The binder covers a patch of an anti-sigma factor antagonist from Pseudomonadota where nonpolar helix residues meet a loop tyrosine, with acidic side chains and arginines nearby. The binder is a nanobody, numbered sequentially rather than by an antibody scheme. Every structure and binding outcome here comes from prediction, not measurement.

Target sequence: MKIETRPAGTATILVLSGEVDLRHSPNLRKALMELMLEKRAVAVDLSGVEYIDSSGIAGLVEAYQMARKNGTRFVLAAISDPVRRVLQLARLDRVFTIADTVETALEG

Starting nanobody: EVQLVESGGGLVQPGRSLTLSCAASGFSLSRTIMGWYRQAPGKQRELVAAIFSDITSYADSVKGRFTISRDNAKNSIYLQMNSLRPEDTALYYCAAQRLSSTKEYWGQGTQVTVSS

The predicted pose of the binder on its target:
């Protein structure tokens, strides 16, 4: 899994690629926590992610909860069909804000 | 060759328990959404429970009574059915869909009949 961050106006884009799993979830959680401390809107670009498991999902849920407490936006963008199916299984597809593209995720 | 073989069905009295088993061969469960479906006569097949990794999901009608589990070492999933009711009577199917594919694999089904 690779993690990159990019500024986008008043928001930050977190770009993930590869597999979001147990081996990589500590790094993902650390990156998300650092972004949440900045109290800025976050869009997570998942276009490079074809696999996610329960540990990856837990990291995203934790970030979602922190964003709600901060009053900031947290949006998942460009999810693949495999990722969508796992989110649907977990009944989180209606909990997260999901945008088709990173560009639409950042539109107010 | 992918195969799913269900077992454990039978005739039971209301309020009793059964455990269904589904043994998989020809693929690993680790990247597969596994599920139990059921079909009663004259009704559409419905999802009962599904599992992927540690993530489980249940139909509202079975929550609190049924538990899906998996054993990766035995390449198997299970459905523990407690407090069975006559409306649980159905042919129960094991199904598999690998995460990276749209293809579904189905077992032959095992009959569960709940009657006095």
């Amino acid at each position: 899994m690779k993690i990159e961050t990019r500024p986008a106006g008043t928001a930050t884009i977190l770009v993930l690629s590869g597999e979001v799993d147990l081996r990589h979830s500590p790094n993902l959680r650390k990156a998300l926590m650092e972004l949440m401390l900045e109290k800025r809107a976050v869009a997570v670009d998942l276009s490079g992610v074809e696999y996610i498991d329960s540990s990856g999902i837990a990291g995203l849920v934790e970030a979602y909860q922190m964003a709600r407490k901060n009053g900031t936006r947290f949006v998942l963008a460009a999810i693949s069909d495999p990722v969508r199916r796992v989110l649907q299984l977990a009944r989180l597809d209606r909990v997260f804000t999901i945008a088709d593209t990173v560009e639409t995720a950042l539109e107010g | 060759e992918v195969q799913l073989v269900e077992s454990g069905g039978g005739l039971v009295q209301p309020g009793r328990s059964l455990t269904l088993s589904c043994a998989a061969s020809g693929f690993s469960l680790s990247r597969t959404i596994m599920g139990w479906y059921r079909q009663a006569p004259g009704k559409q097949r419905e999802l009962v429970a599904a599992i992927f990794s540690d993530i489980t999901s249940y139909a509202d009608s079975v929550k609190g009574r049924f538990t899906i589990s998996r054993d990766n070492a035995k390449n198997s999933i299970y459905l523990q059915m407690n407090s069975l009711r006559p409306e649980d009577t159905a042919l129960y199917y094991c199904a598999a869909q690998r995460l990276s594919s749209t293809k579904e694999y189905w077992g032959q089904g095992t009959q569960v009949t709940v009657s006095s």

In this first baseline, binder F52 rests against target Y51, V86 and L89, binder L99 against target Y51, P82 and V86, and binder I55 against target S54, L89 and A90. Binder R31 and D60 form salt bridges with target E19 and R91, respectively. All substitutions are in the binder.

Problem: How does S53D+S57N+S100R compare with the start?

Solution: It is computed to be favorable and becomes the baseline. In CDR2, D53 keeps the hydrogen bond to target S54 and adds one to its backbone, despite the like charge of target D53 nearby. Binder N57 adds hydrogen bonds to target R91 and the L89 backbone. In CDR3, R100 forms a salt bridge with target E50. Any of these could contribute.

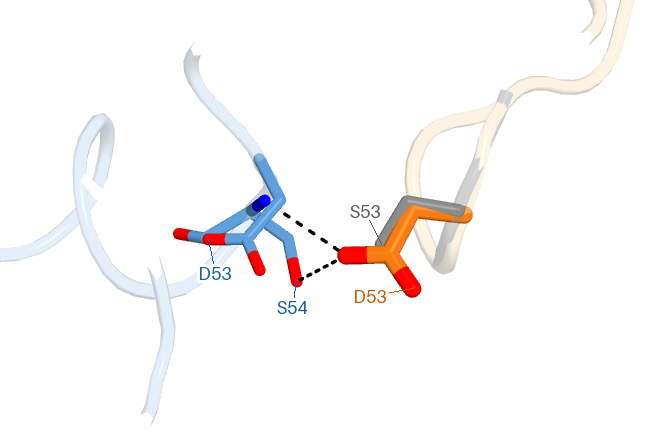
S53D beside target D53 and S54, with the old side chain gray, the new one orange and target residues blue. Dashes in these pictures mark polar contacts in a single prediction; the text counts only contacts that most of the models share.

Problem: What does D53P+I55H+A59Q do?

Solution: The variant is computed to be strongly unfavorable, with no reliable binding arrangement. Proline lacks aspartate's means of hydrogen bonding to target S54, and histidine may suit target L89 and A90 less than isoleucine does. Binder A59 has no stable contact to lose.

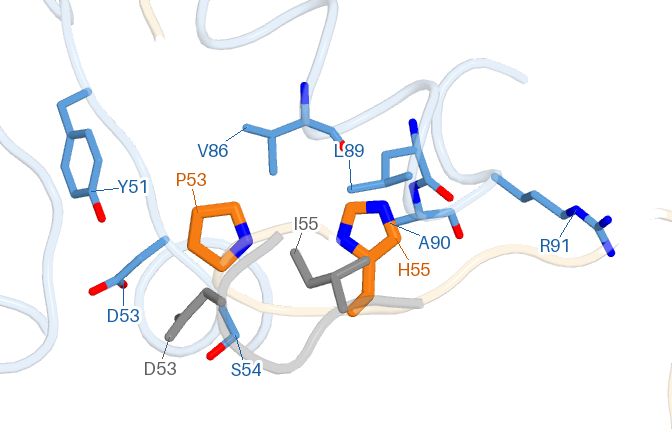
I55H and D53P overlaid on the baseline pose, near target D53, S54, L89 and A90.

Problem: How does D53S+N57S+T102P fare?

Solution: It is computed to be strongly unfavorable. Binder S53 loses the bonds to target S54, while binder S57 still bonds to target R91 but misses the L89 backbone. Those losses may explain the result, since position 102 only grazes target R85 either way.

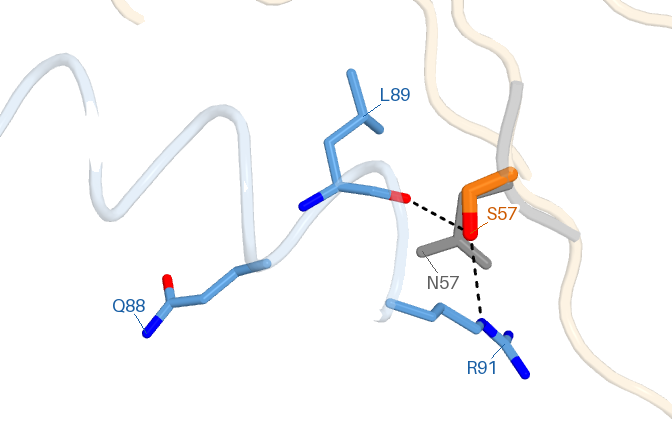
N57S beside target Q88, L89 and R91.

Problem: What follows from I51V+I55Q+T102E?

Solution: This set is computed to be highly unfavorable, and its placement is uncertain. Binder I51 and T102 hardly meet the target, so suspicion falls on polar glutamine replacing I55 against target L89 and A90.

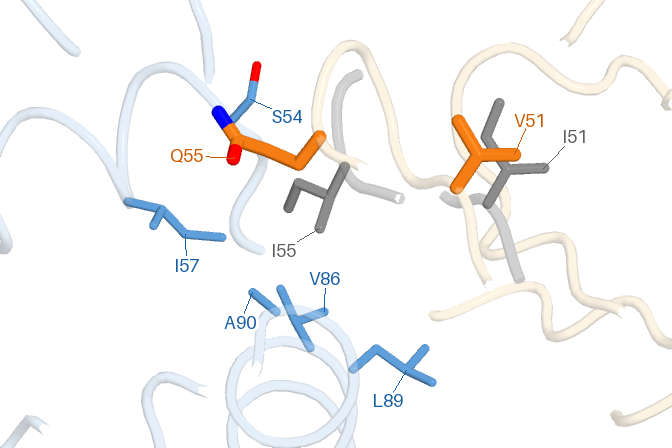
I55Q and I51V near target S54, L89 and A90.

Problem: Does F52D+Y58F+R98H help or hurt?

Solution: The change is computed to be strongly unfavorable, leaving no dependable pose. F52D puts a charge where a ring lies against target Y51, V86 and L89, which is probably costly. Binder Y58 has a backbone hydrogen bond with target R91 that phenylalanine could in principle keep.

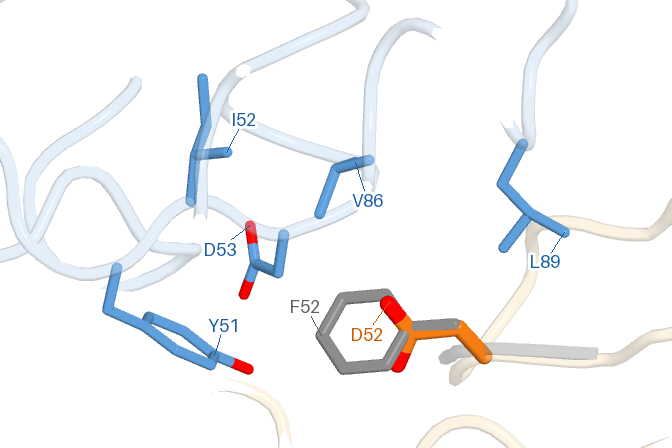
F52D overlaid on the baseline pose, near target Y51, V86 and L89.

Problem: What about L29I+N57S+T102D?

Solution: It is computed to be unfavorable. Binder S57 keeps a bond to target R91 but loses asparagine's packing and its bond to the target L89 backbone, perhaps because serine is shorter. Contacts at the other two positions stay negligible.

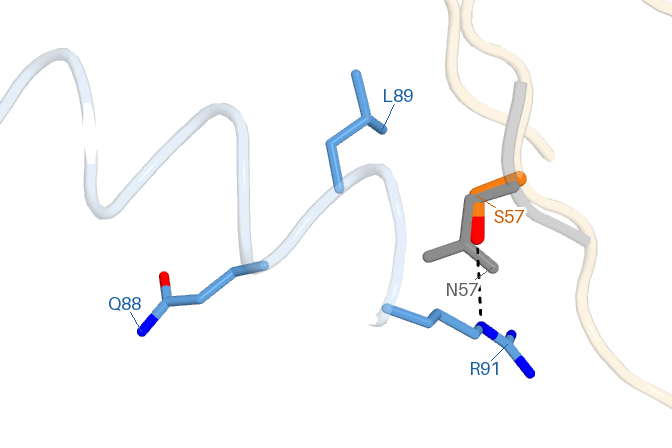
N57S with target Q88, L89 and R91.

Problem: How does N57E+Y58E+R100Q compare?

Solution: The combination is computed to be strongly unfavorable, and no trustworthy complex emerges. Glutamates might seem suited to target R91, but E57 lacks the amide that can donate to the target L89 backbone. Neutral Q100 also cannot form a salt bridge with target E50.

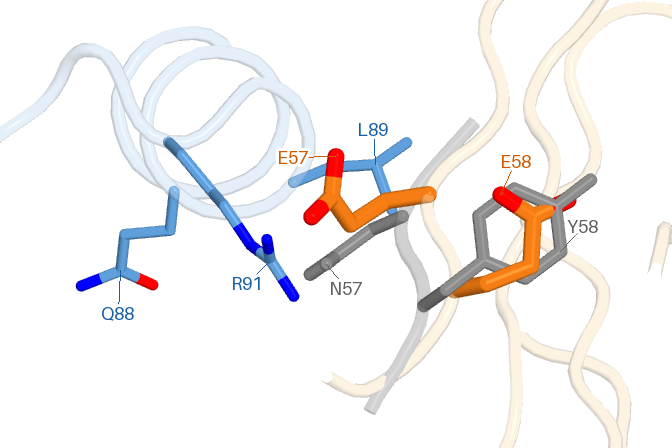
N57E and Y58E overlaid on the baseline pose, near target Q88, L89 and R91.

Problem: What happens with L29I+D54V+T102G?

Solution: This variant is computed to be favorable and becomes the baseline. As before, binder position 29 has no stable contact, 54 grazes target S54 and 102 grazes target R85. Elsewhere, binder I33 gains packing against target R85, while binder N57 loses packing against target L89 and binder S101 loses a backbone bond with target R85. These contacts do not clearly explain the gain.

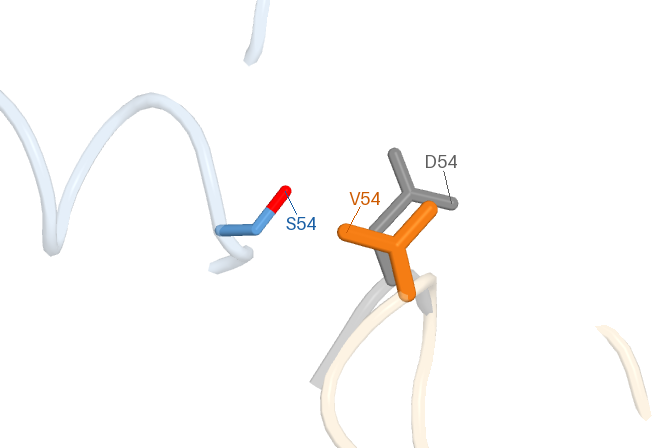
D54V beside target S54.

Problem: What is the effect of D53F+I55F+Q97E?

Solution: It is computed to be strongly unfavorable. Binder F55 additionally reaches target I57, and binder E97 gains a salt bridge with target R85. However, the hydrogen bonds to target S54 disappear, as do the backbone bonds linking binder N57 to target L89 and binder L99 to target R85. The added contacts apparently cannot compensate.

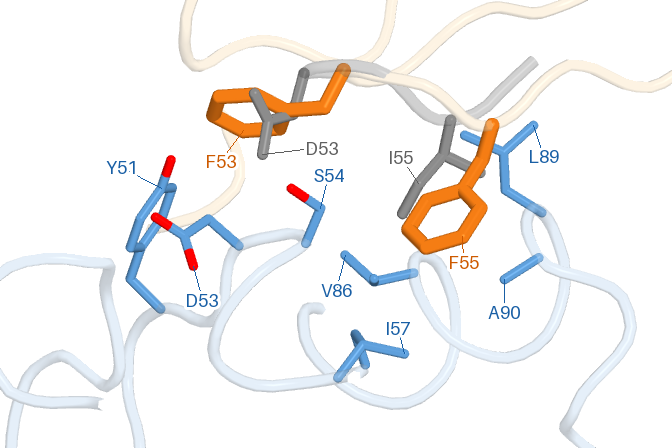
I55F and D53F near target D53, S54, I57 and L89.

Problem: How does I33V+S101P+G102A turn out?

Solution: These substitutions are computed to be highly unfavorable, with no reliable pose. Valine shortens the side chain lying against target R85, and proline and alanine may restrict the shapes CDR3 can take.

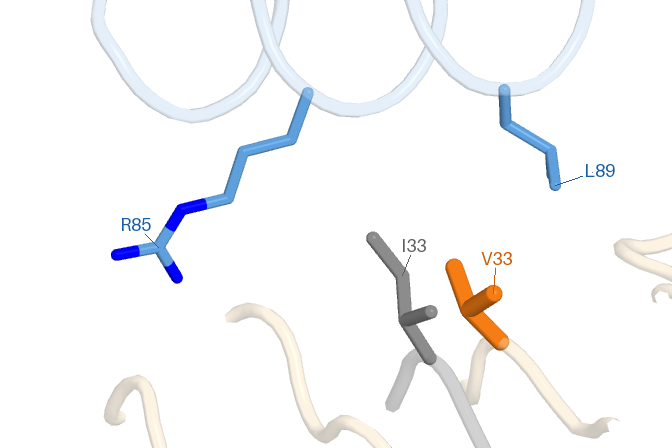
I33V beside target R85 and L89.

Problem: Where does D53S+N57S+R100S lead?

Solution: Restoring the starting serines is computed to be strongly unfavorable, and the placement becomes uncertain. It removes the side chains bonding to target S54, L89, R91 and E50, supporting their value as a group without separating their contributions.

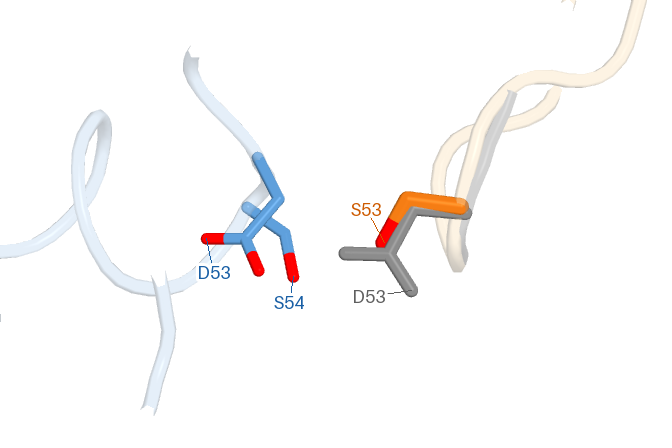
D53S overlaid on the baseline pose, beside target D53 and S54.

Problem: What does F52L+N57S+G102D bring?

Solution: The variant is computed to be strongly unfavorable and has no convincing pose. Leucine stays nonpolar but offers target Y51, V86 and L89 less surface than phenylalanine. Binder N57's bond to the target L89 backbone is probably lost too.

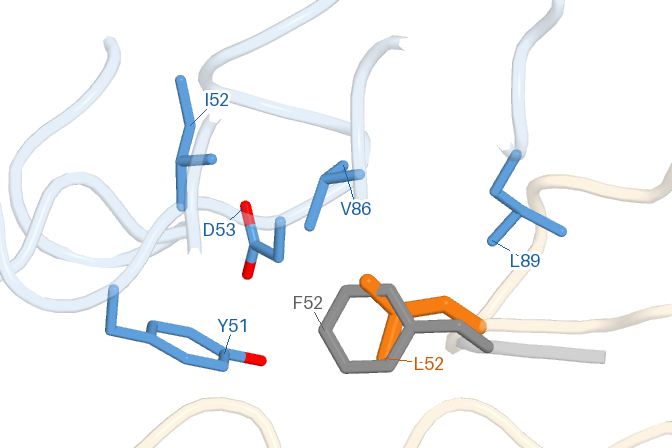
F52L near target Y51, V86 and L89.

Problem: Does I55S+Q97V+L99W help or hurt?

Solution: It is computed to be highly unfavorable, leaving the new contacts unknown. Serine offers little nonpolar surface to target L89 and A90, while tryptophan may be too bulky for leucine's place among target Y51, P82 and V86.

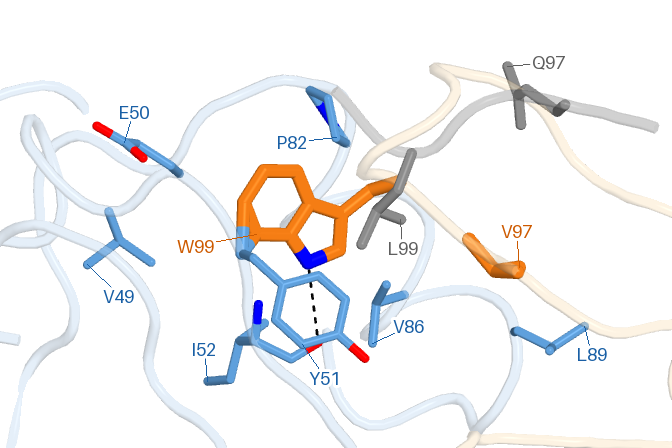
L99W and Q97V near target Y51, P82 and V86.

Problem: How does A50L+S101E+G102Q fare?

Solution: This set is computed to be strongly unfavorable. Binder L50 gains packing against target L89, but binder I33 loses its hold on target R85, and positions 101 and 102 remain peripheral. Crowding by leucine is possible, though the contacts do not explain so large a drop.

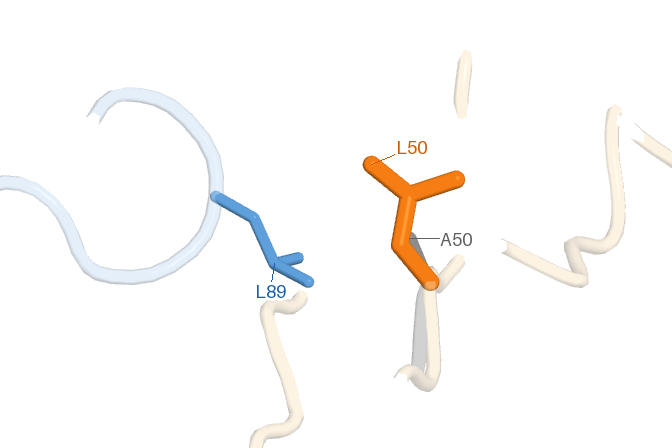
A50L beside target L89.

Problem: What comes of A50M+N57V+R100N?

Solution: The change is computed to be strongly unfavorable, with no dependable complex. Valine's side chain cannot hydrogen bond to target L89 or R91, and asparagine offers target E50 no charge. Methionine adds bulk where alanine just brushes target L89.

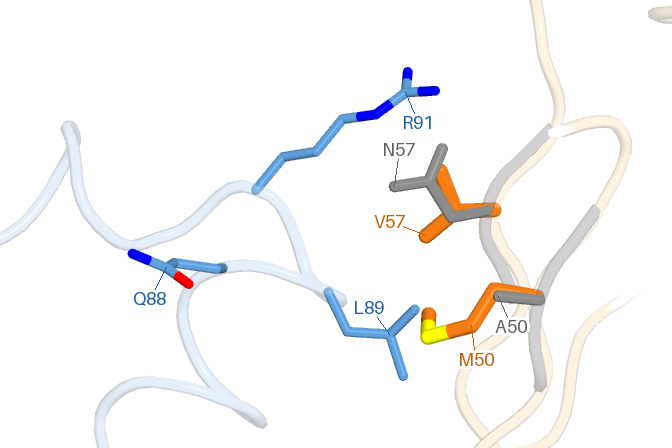
N57V and A50M overlaid on the baseline pose, near target Q88, L89 and R91.

Problem: What about N57S+Q97E+G102D?

Solution: It is computed to be highly unfavorable. Binder S57 touches target L89 but loses asparagine's hydrogen bonds. Binder E97 again pairs with target R85, while binder I33 and L99 lose their packing and backbone bond, respectively, with that arginine. The salt bridge may draw it away from more useful partners.

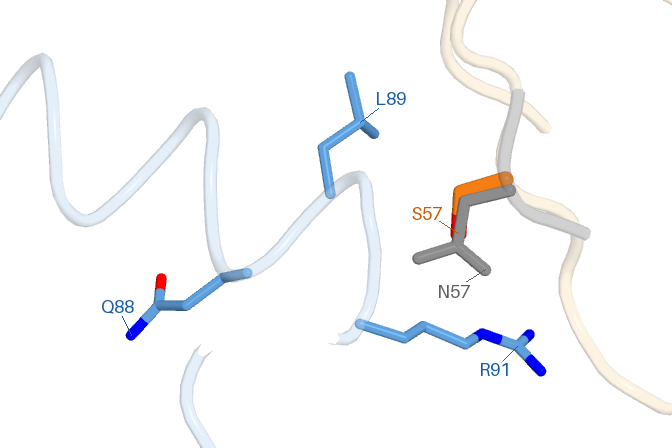
N57S near target Q88, L89 and R91.

Problem: How does S30R+F52L+G102S compare?

Solution: The combination is computed to be strongly unfavorable and cannot be placed reliably. Binder S30 and G102 only skim the target, so losing the ring against target Y51, V86 and L89 is a plausible cause.

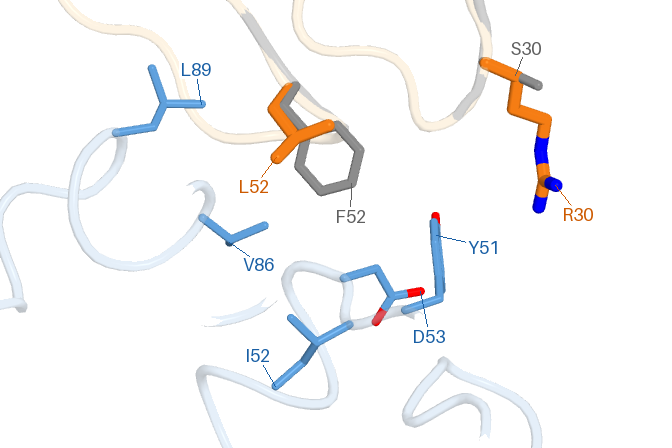
F52L and S30R overlaid on the baseline pose, near target Y51, V86 and L89.

Problem: What happens with F52L+I55V+L99W?

Solution: This variant is computed to be strongly unfavorable, with no settled pose. All three positions remain hydrophobic, which suggests that the surface around target Y51, V86 and L89 selects for shape as well.

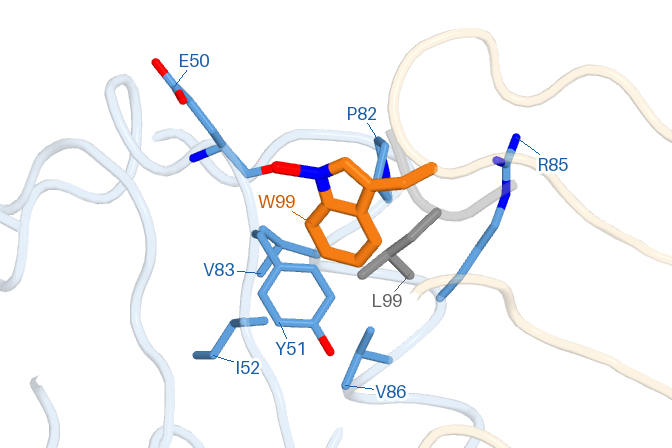
L99W near target Y51, P82, R85 and V86.

The best design carries S53D+S57N+S100R and L29I+D54V+T102G, and is computed to be far more favorable than the start, with a confidently predicted interface.

Final nanobody: EVQLVESGGGLVQPGRSLTLSCAASGFSISRTIMGWYRQAPGKQRELVAAIFDVITNYADSVKGRFTISRDNAKNSIYLQMNSLRPEDTALYYCAAQRLRSGKEYWGQGTQVTVSS

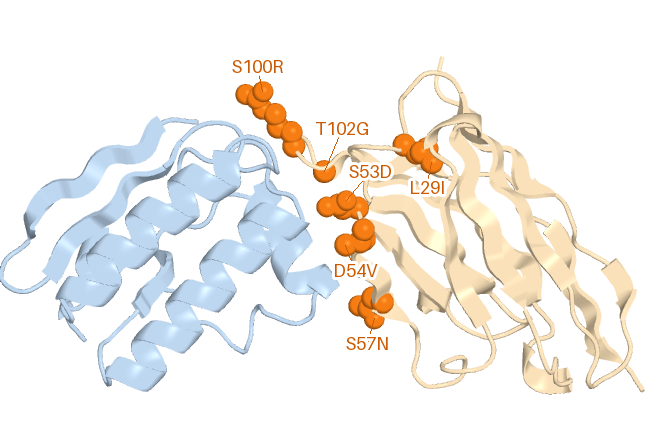
The final complex, with the target pale blue, the binder pale orange and side chains that differ from the start as orange spheres.

The predictions favor a closely fitted nonpolar center on the binder: aromatic F52 and aliphatic I55 and L99 over target Y51, P82, V86, L89 and A90, with binder I33 against target R85. Around it they favor polar partners: binder D53 for target S54, binder N57 for target R91 and the L89 backbone, and binder R31 and R100 for target E19 and E50. Because substitutions come in groups, each single preference is an inference.

The predictions argue against making the center polar, resizing its side chains, enlarging binder A50 or replacing binder N57. They also disfavor gaining packing or a salt bridge at the expense of existing backbone hydrogen bonds.